# Reshaping an antibody against an anti-sigma factor antagonist

The surface covered by this antibody Fv was a stretch of helices and adjoining loops on a bacterial anti-sigma factor antagonist. Methionine, isoleucine and valine formed a hydrophobic patch, bordered by polar, aromatic and charged side chains.

Target: MQGFQVKVEIDNPNAVFNMNGDLTHESQKRMLDAYEKVVSSKMQNILLDFSHVDYINSAGMSVIITILTKAQNAQQALFACGLSQHFQKIFDMVGLLKYMPHYDTKDEAMKNI

Starting design: VH: DVQLQESGPSLVKPSQTLSLTCSVTGDFKGFLAVSWIRKFPGNRLEYMGYVSFSGRTYYNPSLKSRISITRDTSKNQYYLDLNSVTTEDTATYYCANIFLDYWGQGTLVTVSA VL: DIVLTQSPATLSVTPGNSVSLSCRASQSVDKYVHWYQQKSHESPRLLIKYSSFLDSGIPSRFSGSGSGTDFTLSINSVETEDFGMYFCQQDYDVLDTFGGGTKLEIK

Modelled complex:
Amino acid sequence: MQGFQVKVEIDNPNAVFNMNGDLTHESQKRMLDAYEKVVSSKMQNILLDFSHVDYINSAGMSVIITILTKAQNAQQALFACGLSQHFQKIFDMVGLLKYMPHYDTKDEAMKNI
Amino acid sequence: DVQLQESGPSLVKPSQTLSLTCSVTGDFKGFLAVSWIRKFPGNRLEYMGYVSFSGRTYYNPSLKSRISITRDTSKNQYYLDLNSVTTEDTATYYCANIFLDYWGQGTLVTVSA
Amino acid sequence: DIVLTQSPATLSVTPGNSVSLSCRASQSVDKYVHWYQQKSHESPRLLIKYSSFLDSGIPSRFSGSGSGTDFTLSINSVETEDFGMYFCQQDYDVLDTFGGGTKLEIK
């Protein structure tokens, strides 16, 4: 398997980040590049799909927080789906779920955002 | 990258309050939580608790009546207060992030009459 | 509390040989066991997260395996800088707990 990949799906006014692989320092460039495409398209909502992400470390968390900060500055809403129960616990412990509401699946998220 | 450093007294008398500060510098400010861990003589490690950026706390039940973990976001500092100490609280105290992949250098606190 | 039992308490090895360190949990913790190295007068250093994910910058001679209750840290061809204490830790539960440690020392 190659390293981390992210594919952006545009469904105006929503953008979905379909992530595959580990969220670490090595995922930073691809994630930030993907966000810049969303800025160019002026999306209102961004959904991060974690269903194919099995590992997140501190550097990966920093990437997610960077995107959250950029989205807040651009007045975009950020959402999550597909987190394992373990990472849902961690996101809740650090307080991220308040700023990035979580849905179990992409389909559920898209119906509610 | 990220650096954490503990500071505070190295000697505390029984029945007093042990107060330590964790200063955090570097790039992962904001949505992180800081944990406190201590290492007793004899190499036993004990997780004490955390405070998140949003002010959420968790305390080890064995310490819950004596422990307070707080923060000052303007100073990027995190505080441990442990009340009513005894010689059994003699340990090296560490602060760390929630993933426990970044640790401070530790500070030895001796509780002695 | 979830108890982590590490064995052996002390392991003596000649550099160049390989070793395995055991961590056993009192109940299933899925894959949520992590391994740390701590040398004298230093803070713990993360080696492995989630049973088998090697942390960035850790030499490839370190590896981990296991799930449920039984976990192993392996060091292939021990080097002199590897001597010190090794701890396992779980974060399956909200209360993190640590094993009692294994001391790796020169034979």
């Amino acid at each position: 398997m190659q390293g981390f990949q992210v594919k952006v799906e545009i469904d105006n006014p929503n953008a979905v980040f379909n992530m595959n692989g580990d969220l670490t320092h090595e995922s930073q460039k691809r994630m930030l590049d993907a966000y810049e495409k969303v800025v160019s398209s002026k999306m209102q909502n961004i959904l991060l799909d974690f269903s194919h992400v099995d590992y997140i470390n501190s550097a990966g968390m920093s990437v997610i927080i960077t995107i959250l900060t950029k989205a807040q500055n651009a007045q975009q809403a950020l959402f999550a789906c597909g987190l394992s129960q373990h990472f849902q616990k961690i996101f809740d412990m650090v307080g991220l779920l308040k700023y990035m509401p979580h849905y179990d699946t992409k389909d559920e998220a898209m119906k509610n955002i | 990258d990220v650096q954490l450093q503990e500071s505070g007294p190295s000697l505390v008398k029984p029945s007093q309050t042990l107060s330590l500060t964790c200063s955090v510098t570097g790039d992962f400010k904001g949505f992180l939580a800081v944990s406190w861990i201590r290492k007793f003589p004899g190499n036993r490690l004990e997780y004490m608790g955390y405070v998140s950026f949003s002010g959420r706390t968790y305390y080890n039940p064995s310490l819950k009546s004596r422990i307070s973990i707080t923060r000052d976001t303007s100073k990027n500092q995190y505080y441990l207060d442990l009340n009513s100490v005894t010689t059994e609280d003699t340990a090296t105290y560490y602060c760390a992030n929630i993933f426990l992949d970044y640790w401070g250098q530790g500070t030895l606190v001796t509780v002695s009459a | 509390d979830i108890v982590l039992t590490q064995s052996p308490a002390t392991l003596s090895v000649t550099p160049g040989n390989s070793v395995s360190l055991s961590c056993r949990a009192s109940q299933s913790v899925d894959k949520y066991v992590h391994w740390y190295q701590q040398k004298s007068h230093e803070s713990p250093r993360l080696l492995i997260k989630y049973s088998s994910f090697l942390d960035s910058g850790i030499p490839s001679r370190f590896s981990g395996s296991g799930s449920g209750t039984d976990f192993t840290l392996s060091i292939n061809s021990v080097e002199t800088e590897d001597f010190g204490m090794y701890f396992c830790q779980q974060d399956y539960d909200v209360l993190d707990t640590f094993g009692g440690g294994t001391k790796l020392e020169i034979k």

All structures and binding changes here were predicted by computation, and none was observed experimentally. Binder positions carry H: for the heavy chain or L: for the light chain, target residues have no prefix, and numbering is sequential along each chain.

Initially, the heavy chain covered S58, M61, I65 and the region around M93, while the light chain met Y55, H86 and K89. Each round modified the incumbent, the best design so far.

## Round 1: D to Q at position H:101

The modelled interaction got much weaker. In CDR-H3, H:D101 had hydrogen-bonded to S58, but the glutamine variant could not be placed reliably on the target. Glutamine is longer and uncharged, so reach or charge may have mattered. The starting design stayed.

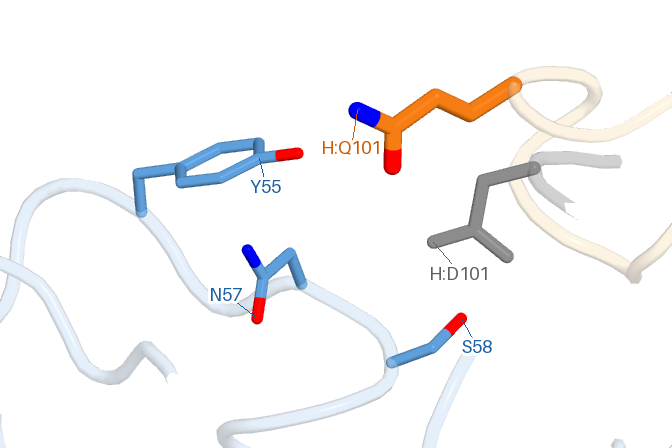
D to Q at position H:101 near Y55, N57 and S58, with the old side chain gray, the new one orange and target residues blue. Only one of the repeated predictions is pictured each time, with dashes for its possible hydrogen bonds; the description keeps to bonds found in a majority of the models.

## Round 2: S to D at position H:52, F to Y at H:53, Y to G at L:32

These replacements scored about level with the incumbent and were dropped. H:D52 touched M93 instead of V94, and H:Y53 gave up Y99 while forming a backbone hydrogen bond with M93. Glycine removed the L:32 contact with H86, so gains and losses may have cancelled.

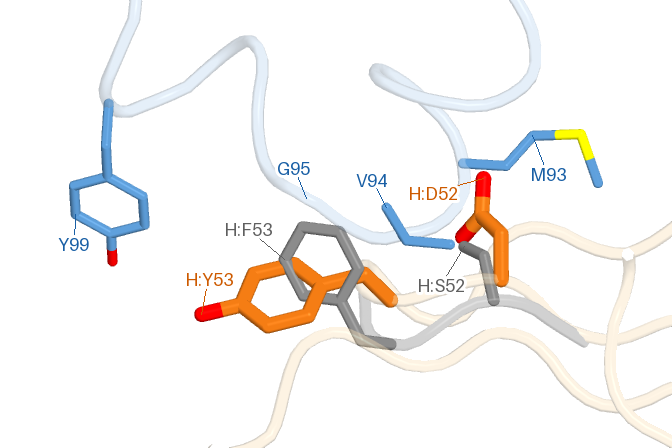
S to D at position H:52 and F to Y at H:53 near M93, V94, G95 and Y99, with the old binder overlaid on the new pose.

## Round 3: F to R at position L:53

This CDR-L2 replacement was expected to enhance affinity and was kept. Phenylalanine had simply rested against Y55. Arginine preserved that contact and added salt bridges to D22 and D54, although L:K49 left Y55. Its long chain and positive tip probably suited an aromatic residue with acidic neighbours.

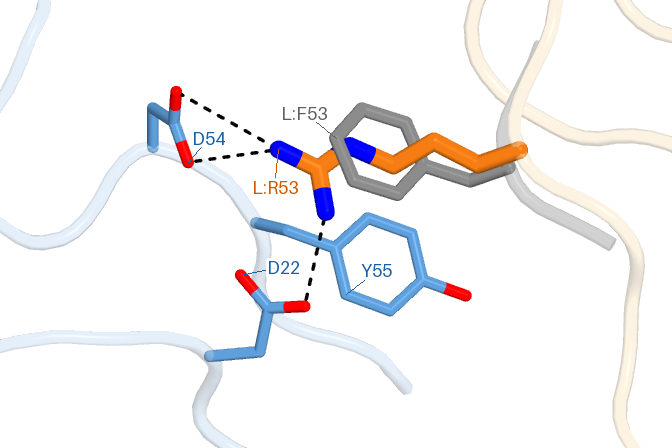
F to R at position L:53 beside D22, D54 and Y55.

## Round 4: G to Y at position H:30, A to W at H:33, Y to V at L:50

A large predicted loss ruled this set out. H:W33 reached M61, I65 and V94, while H:Y30 found no lasting partner. L:V50 retained Y55 but lost the tyrosine's contacts with H86 and F87, including the H86 hydrogen bond. Valine was plausibly too short, though the bulkier heavy-chain residues may also have hurt.

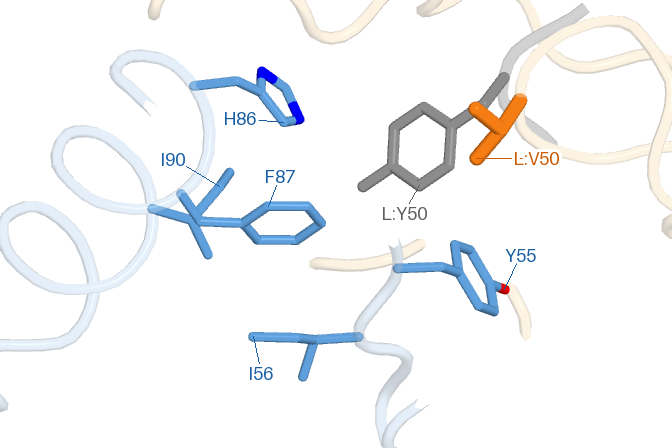
Y to V at position L:50 among Y55, I56, H86, F87 and I90.

## Round 5: K to S at position H:29, G to L at H:30, D to E at H:101

This design scored above the incumbent and succeeded it. In CDR-H1, glancing contacts gave way to a hydrogen bond from H:S29 to S62 and packing of H:L30 against S58 and A59. H:E101 kept the S58 hydrogen bond and also reached its backbone, while H:Y102 lost touch. A longer acid may have fitted better, but no replacement could be credited alone.

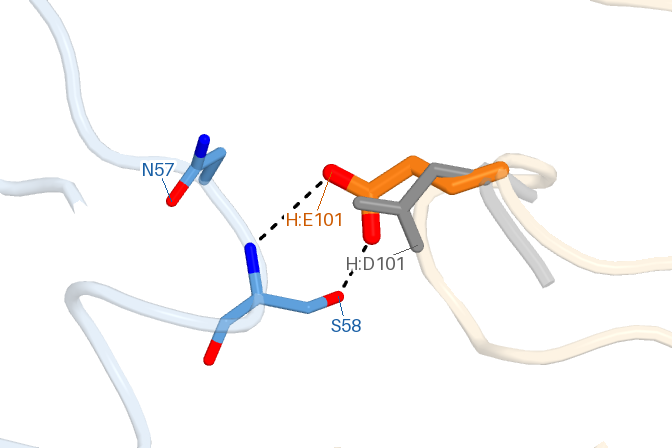
D to E at position H:101 beside N57 and S58.

## Round 6: L to I at position H:32, F to S at H:53, D to L at L:91

The result was inferior by the score and was discarded. H:I32 lost leucine's contacts with M61, I65 and V94, and H:S53 no longer reached V94. L:L91 preserved the backbone hydrogen bond to K89, which suggested thinner coverage of the hydrophobic patch as a cause.

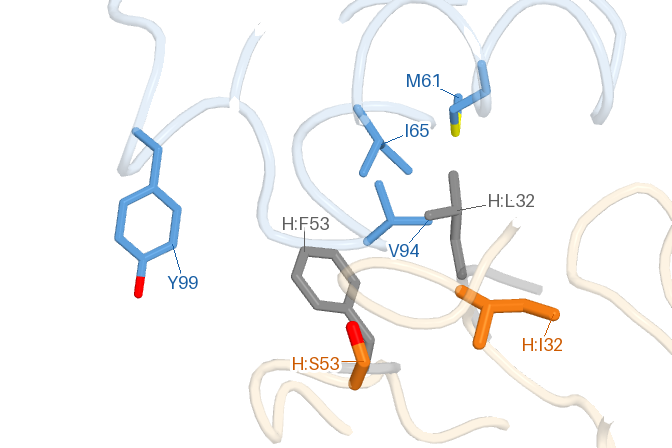
L to I at position H:32 and F to S at H:53 near M61, I65, V94 and Y99.

## Round 7: R to K at position H:56, E to H at H:101, V to L at L:94

Together these were expected to reduce affinity, so the incumbent stood. H:K56 reproduced arginine's salt bridge and hydrogen bond with D92, and L:L94 added contact with M93. Histidine at H:101, however, lost the hydrogen bonds to S58, a likely cost of removing the acid.

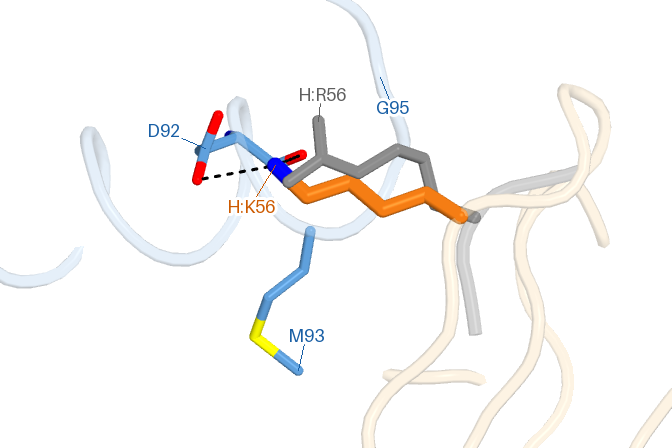
R to K at position H:56 near D92, M93 and G95.

## Round 8: S to V at position H:29, L to E at H:30, S to V at H:54

Predicted binding hardly moved, and nothing was carried forward. The replaced residues lost their hydrogen bonds to S62 and the V94 backbone, along with packing against S58 and A59. H:F31 and H:F53 settled onto I65, perhaps compensating.

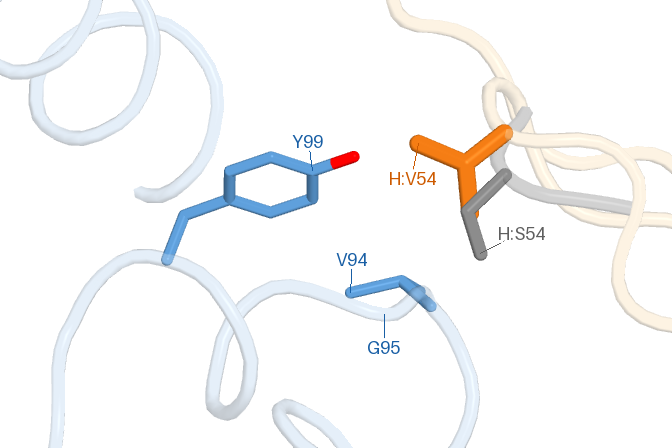
S to V at position H:54 near V94, G95 and Y99.

## Round 9: S to G at position H:29, D to Y at L:91, D to P at L:93

This variant scored far below the incumbent. Both CDR-L3 aspartates had made backbone hydrogen bonds to K89; now L:Y91 leaned on H86 and L:P93 merely touched K89. The S62 hydrogen bond vanished too. Proline restricts a backbone and glycine loosens it, so either loop may have changed shape.

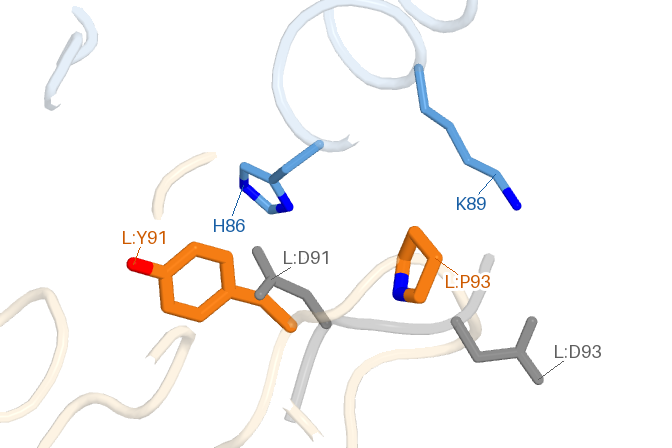
D to Y at position L:91 and D to P at L:93 beside H86 and K89.

## Round 10: A to L at position H:33

The modelled interaction was essentially unchanged, and alanine stayed. Leucine pressed against V94, which alanine had only grazed. Nearby, H:F28 and H:F31 gained contacts while H:S29 and H:L30 lost theirs, suggesting that CDR-H1 traded one arrangement for a comparable one.

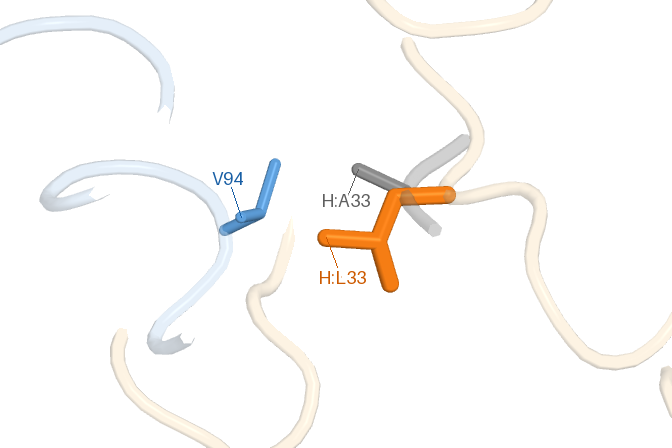
A to L at position H:33 beside V94.

## Round 11: R to Y at position H:56, R to W at L:53, D to E at L:91

This combination was expected to reduce affinity sharply and was rejected. The salt bridges to D92 and D22 disappeared, leaving H:Y56 against G95 and L:W53 against D22 and Y55. L:E91 added a hydrogen bond to H86, apparently too little to offset the lost charge pairing.

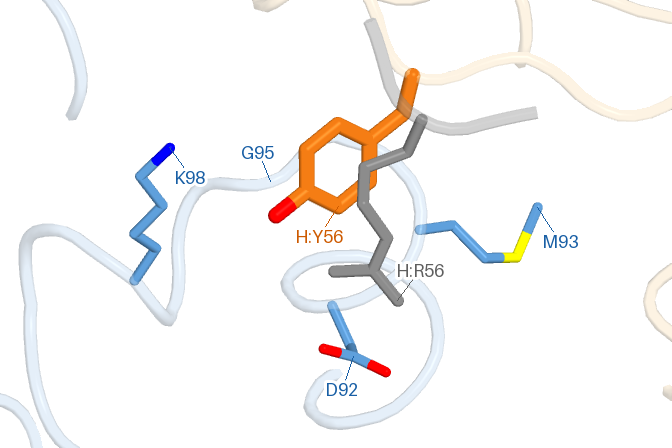
R to Y at position H:56 near D92, M93, G95 and K98.

## Round 12: E to L at position H:101, K to Y at L:49, D to R at L:91

By the score, this design was far inferior to the incumbent. H:L101 touched S58 without glutamate's hydrogen bonds, and the backbone bond at L:91 moved from K89 to H86. Either change could have outweighed the contacts that framework residue L:Y49 made with Y55 and N57.

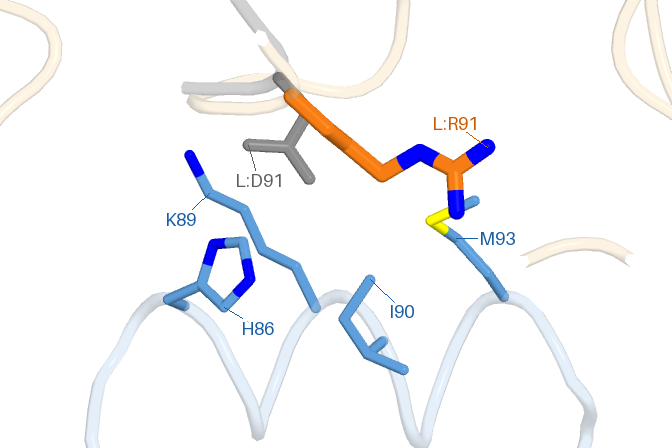
D to R at position L:91 among H86, K89, I90 and M93.

## Round 13: N to R at position H:97, I to D at H:98, Y to M at L:32

The modelled interaction got weaker, leaving the incumbent in place. H:R97 lost asparagine's hydrogen bond to S58, and H:D98 touched S58 rather than M93, while L:M32 still met H86. Putting charges beside the hydrophobic patch may have been costly.

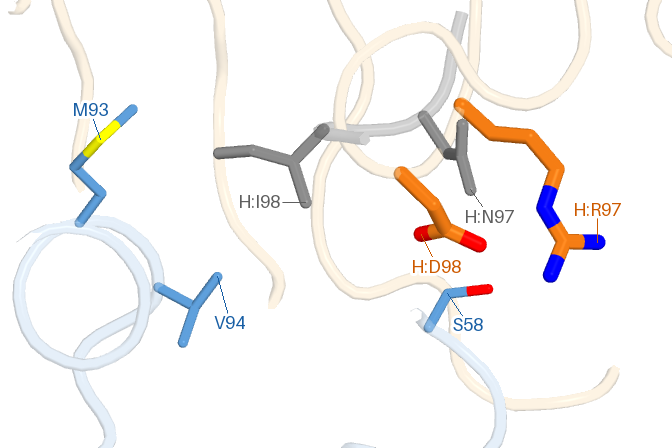
N to R at position H:97 and I to D at H:98 near S58, M93 and V94.

## Round 14: S to D at position H:54, E to D at H:101, R to H at L:53

The score was roughly tied, so the incumbent remained. H:D54 lost the bond to the V94 backbone, H:D101 bonded to S58 without reaching its backbone, and L:H53 exchanged the D22 salt bridge for a hydrogen bond. New CDR-H1 contacts with S62 and I65 may have made up the difference.

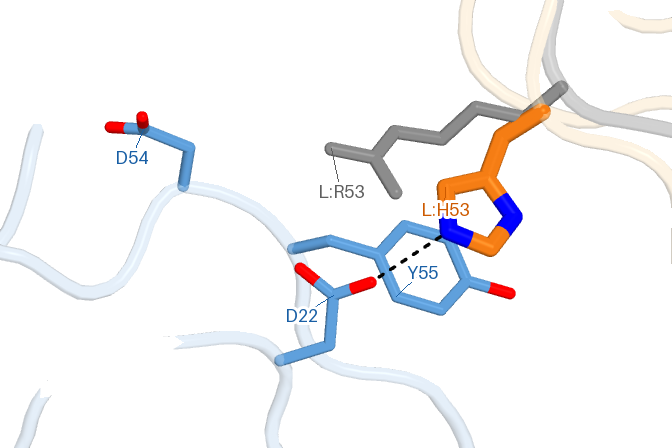
R to H at position L:53 beside D22, D54 and Y55.

## Round 15: S to T at position H:29, L to P at H:32, Y to K at L:92

A predicted gain made this the new incumbent. H:T29 kept the S62 hydrogen bond and, with an extra methyl group, nestled against S62 and I65. H:P32 held I65 and V94 but released M61, and L:K92 gained a backbone hydrogen bond to K89. H:F53 and H:S54 lost their hold on V94. Proline may have steadied CDR-H1, though its contribution was not isolated.

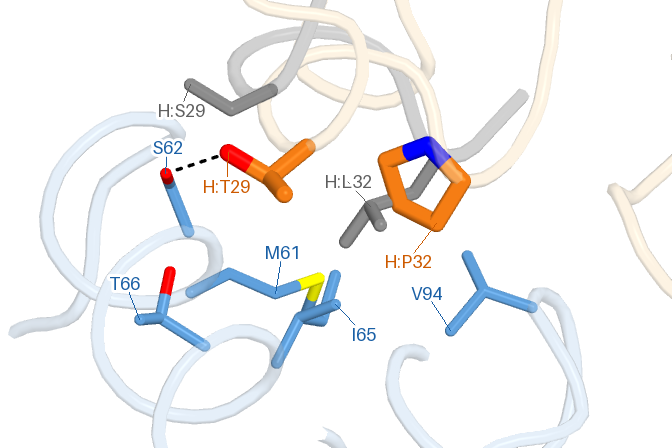
S to T at position H:29 and L to P at H:32 near M61, S62, I65, T66 and V94.

## Round 16: R to N at position H:56

Expected affinity stayed about the same, and arginine was retained. Asparagine gave up the D92 salt bridge but hydrogen-bonded to K98 and the backbones of D92 and M93. A neutral polar network could apparently stand in for the charge pair.

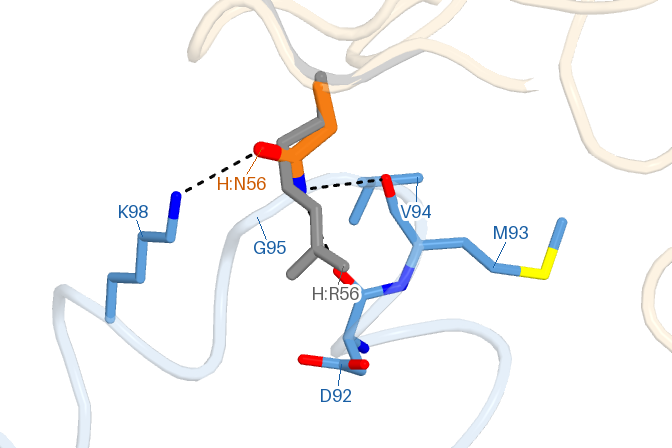
R to N at position H:56 among D92, M93, V94, G95 and K98.

## The final design

The best design combined the replacements from rounds 3, 5 and 15. It scored far above the start, with a confidently predicted interface.

Final sequence: VH: DVQLQESGPSLVKPSQTLSLTCSVTGDFTLFPAVSWIRKFPGNRLEYMGYVSFSGRTYYNPSLKSRISITRDTSKNQYYLDLNSVTTEDTATYYCANIFLEYWGQGTLVTVSA VL: DIVLTQSPATLSVTPGNSVSLSCRASQSVDKYVHWYQQKSHESPRLLIKYSSRLDSGIPSRFSGSGSGTDFTLSINSVETEDFGMYFCQQDKDVLDTFGGGTKLEIK

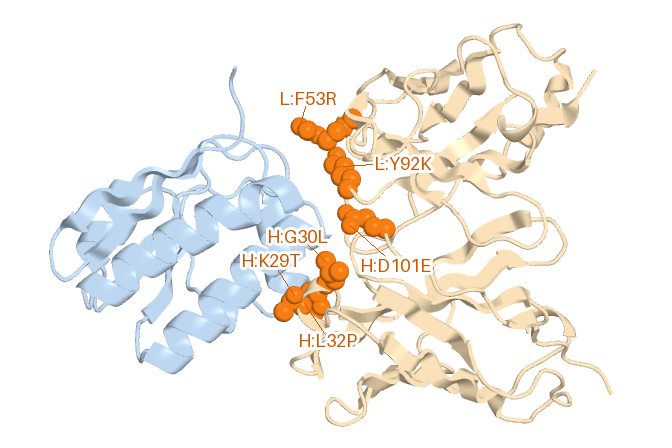
The final complex, with the target pale blue, the binder pale orange and side chains that differ from the start as orange spheres.

## What this target wants from a binder

Around S58, the predictions favored hydrogen bonding from H:N97 and an acid at H:101, either glutamate or aspartate. Over the hydrophobic patch, they favored nonpolar coverage from H:P32, H:I98 and H:F99, supported by the ring of H:Y50. H:T29 and H:L30 lined the helix around S62, though that loop tolerated alternatives.

At the edges, the clearest predicted gain was arginine at L:53, facing D22 and Y55. D92 was well served by arginine or asparagine at H:56. The favored designs also kept aromatic L:Y50 across Y55, H86 and F87, and held K89 through backbone hydrogen bonds from L:91 to L:93.

The predictions argued most directly against glutamine at H:101, and every set that removed the acid there scored lower. With less certainty, because the replacements came in groups, they also disfavored shrinking L:50, charging H:97 and H:98, swapping both interface arginines for aromatics, and disturbing CDR-L3's bonds to K89.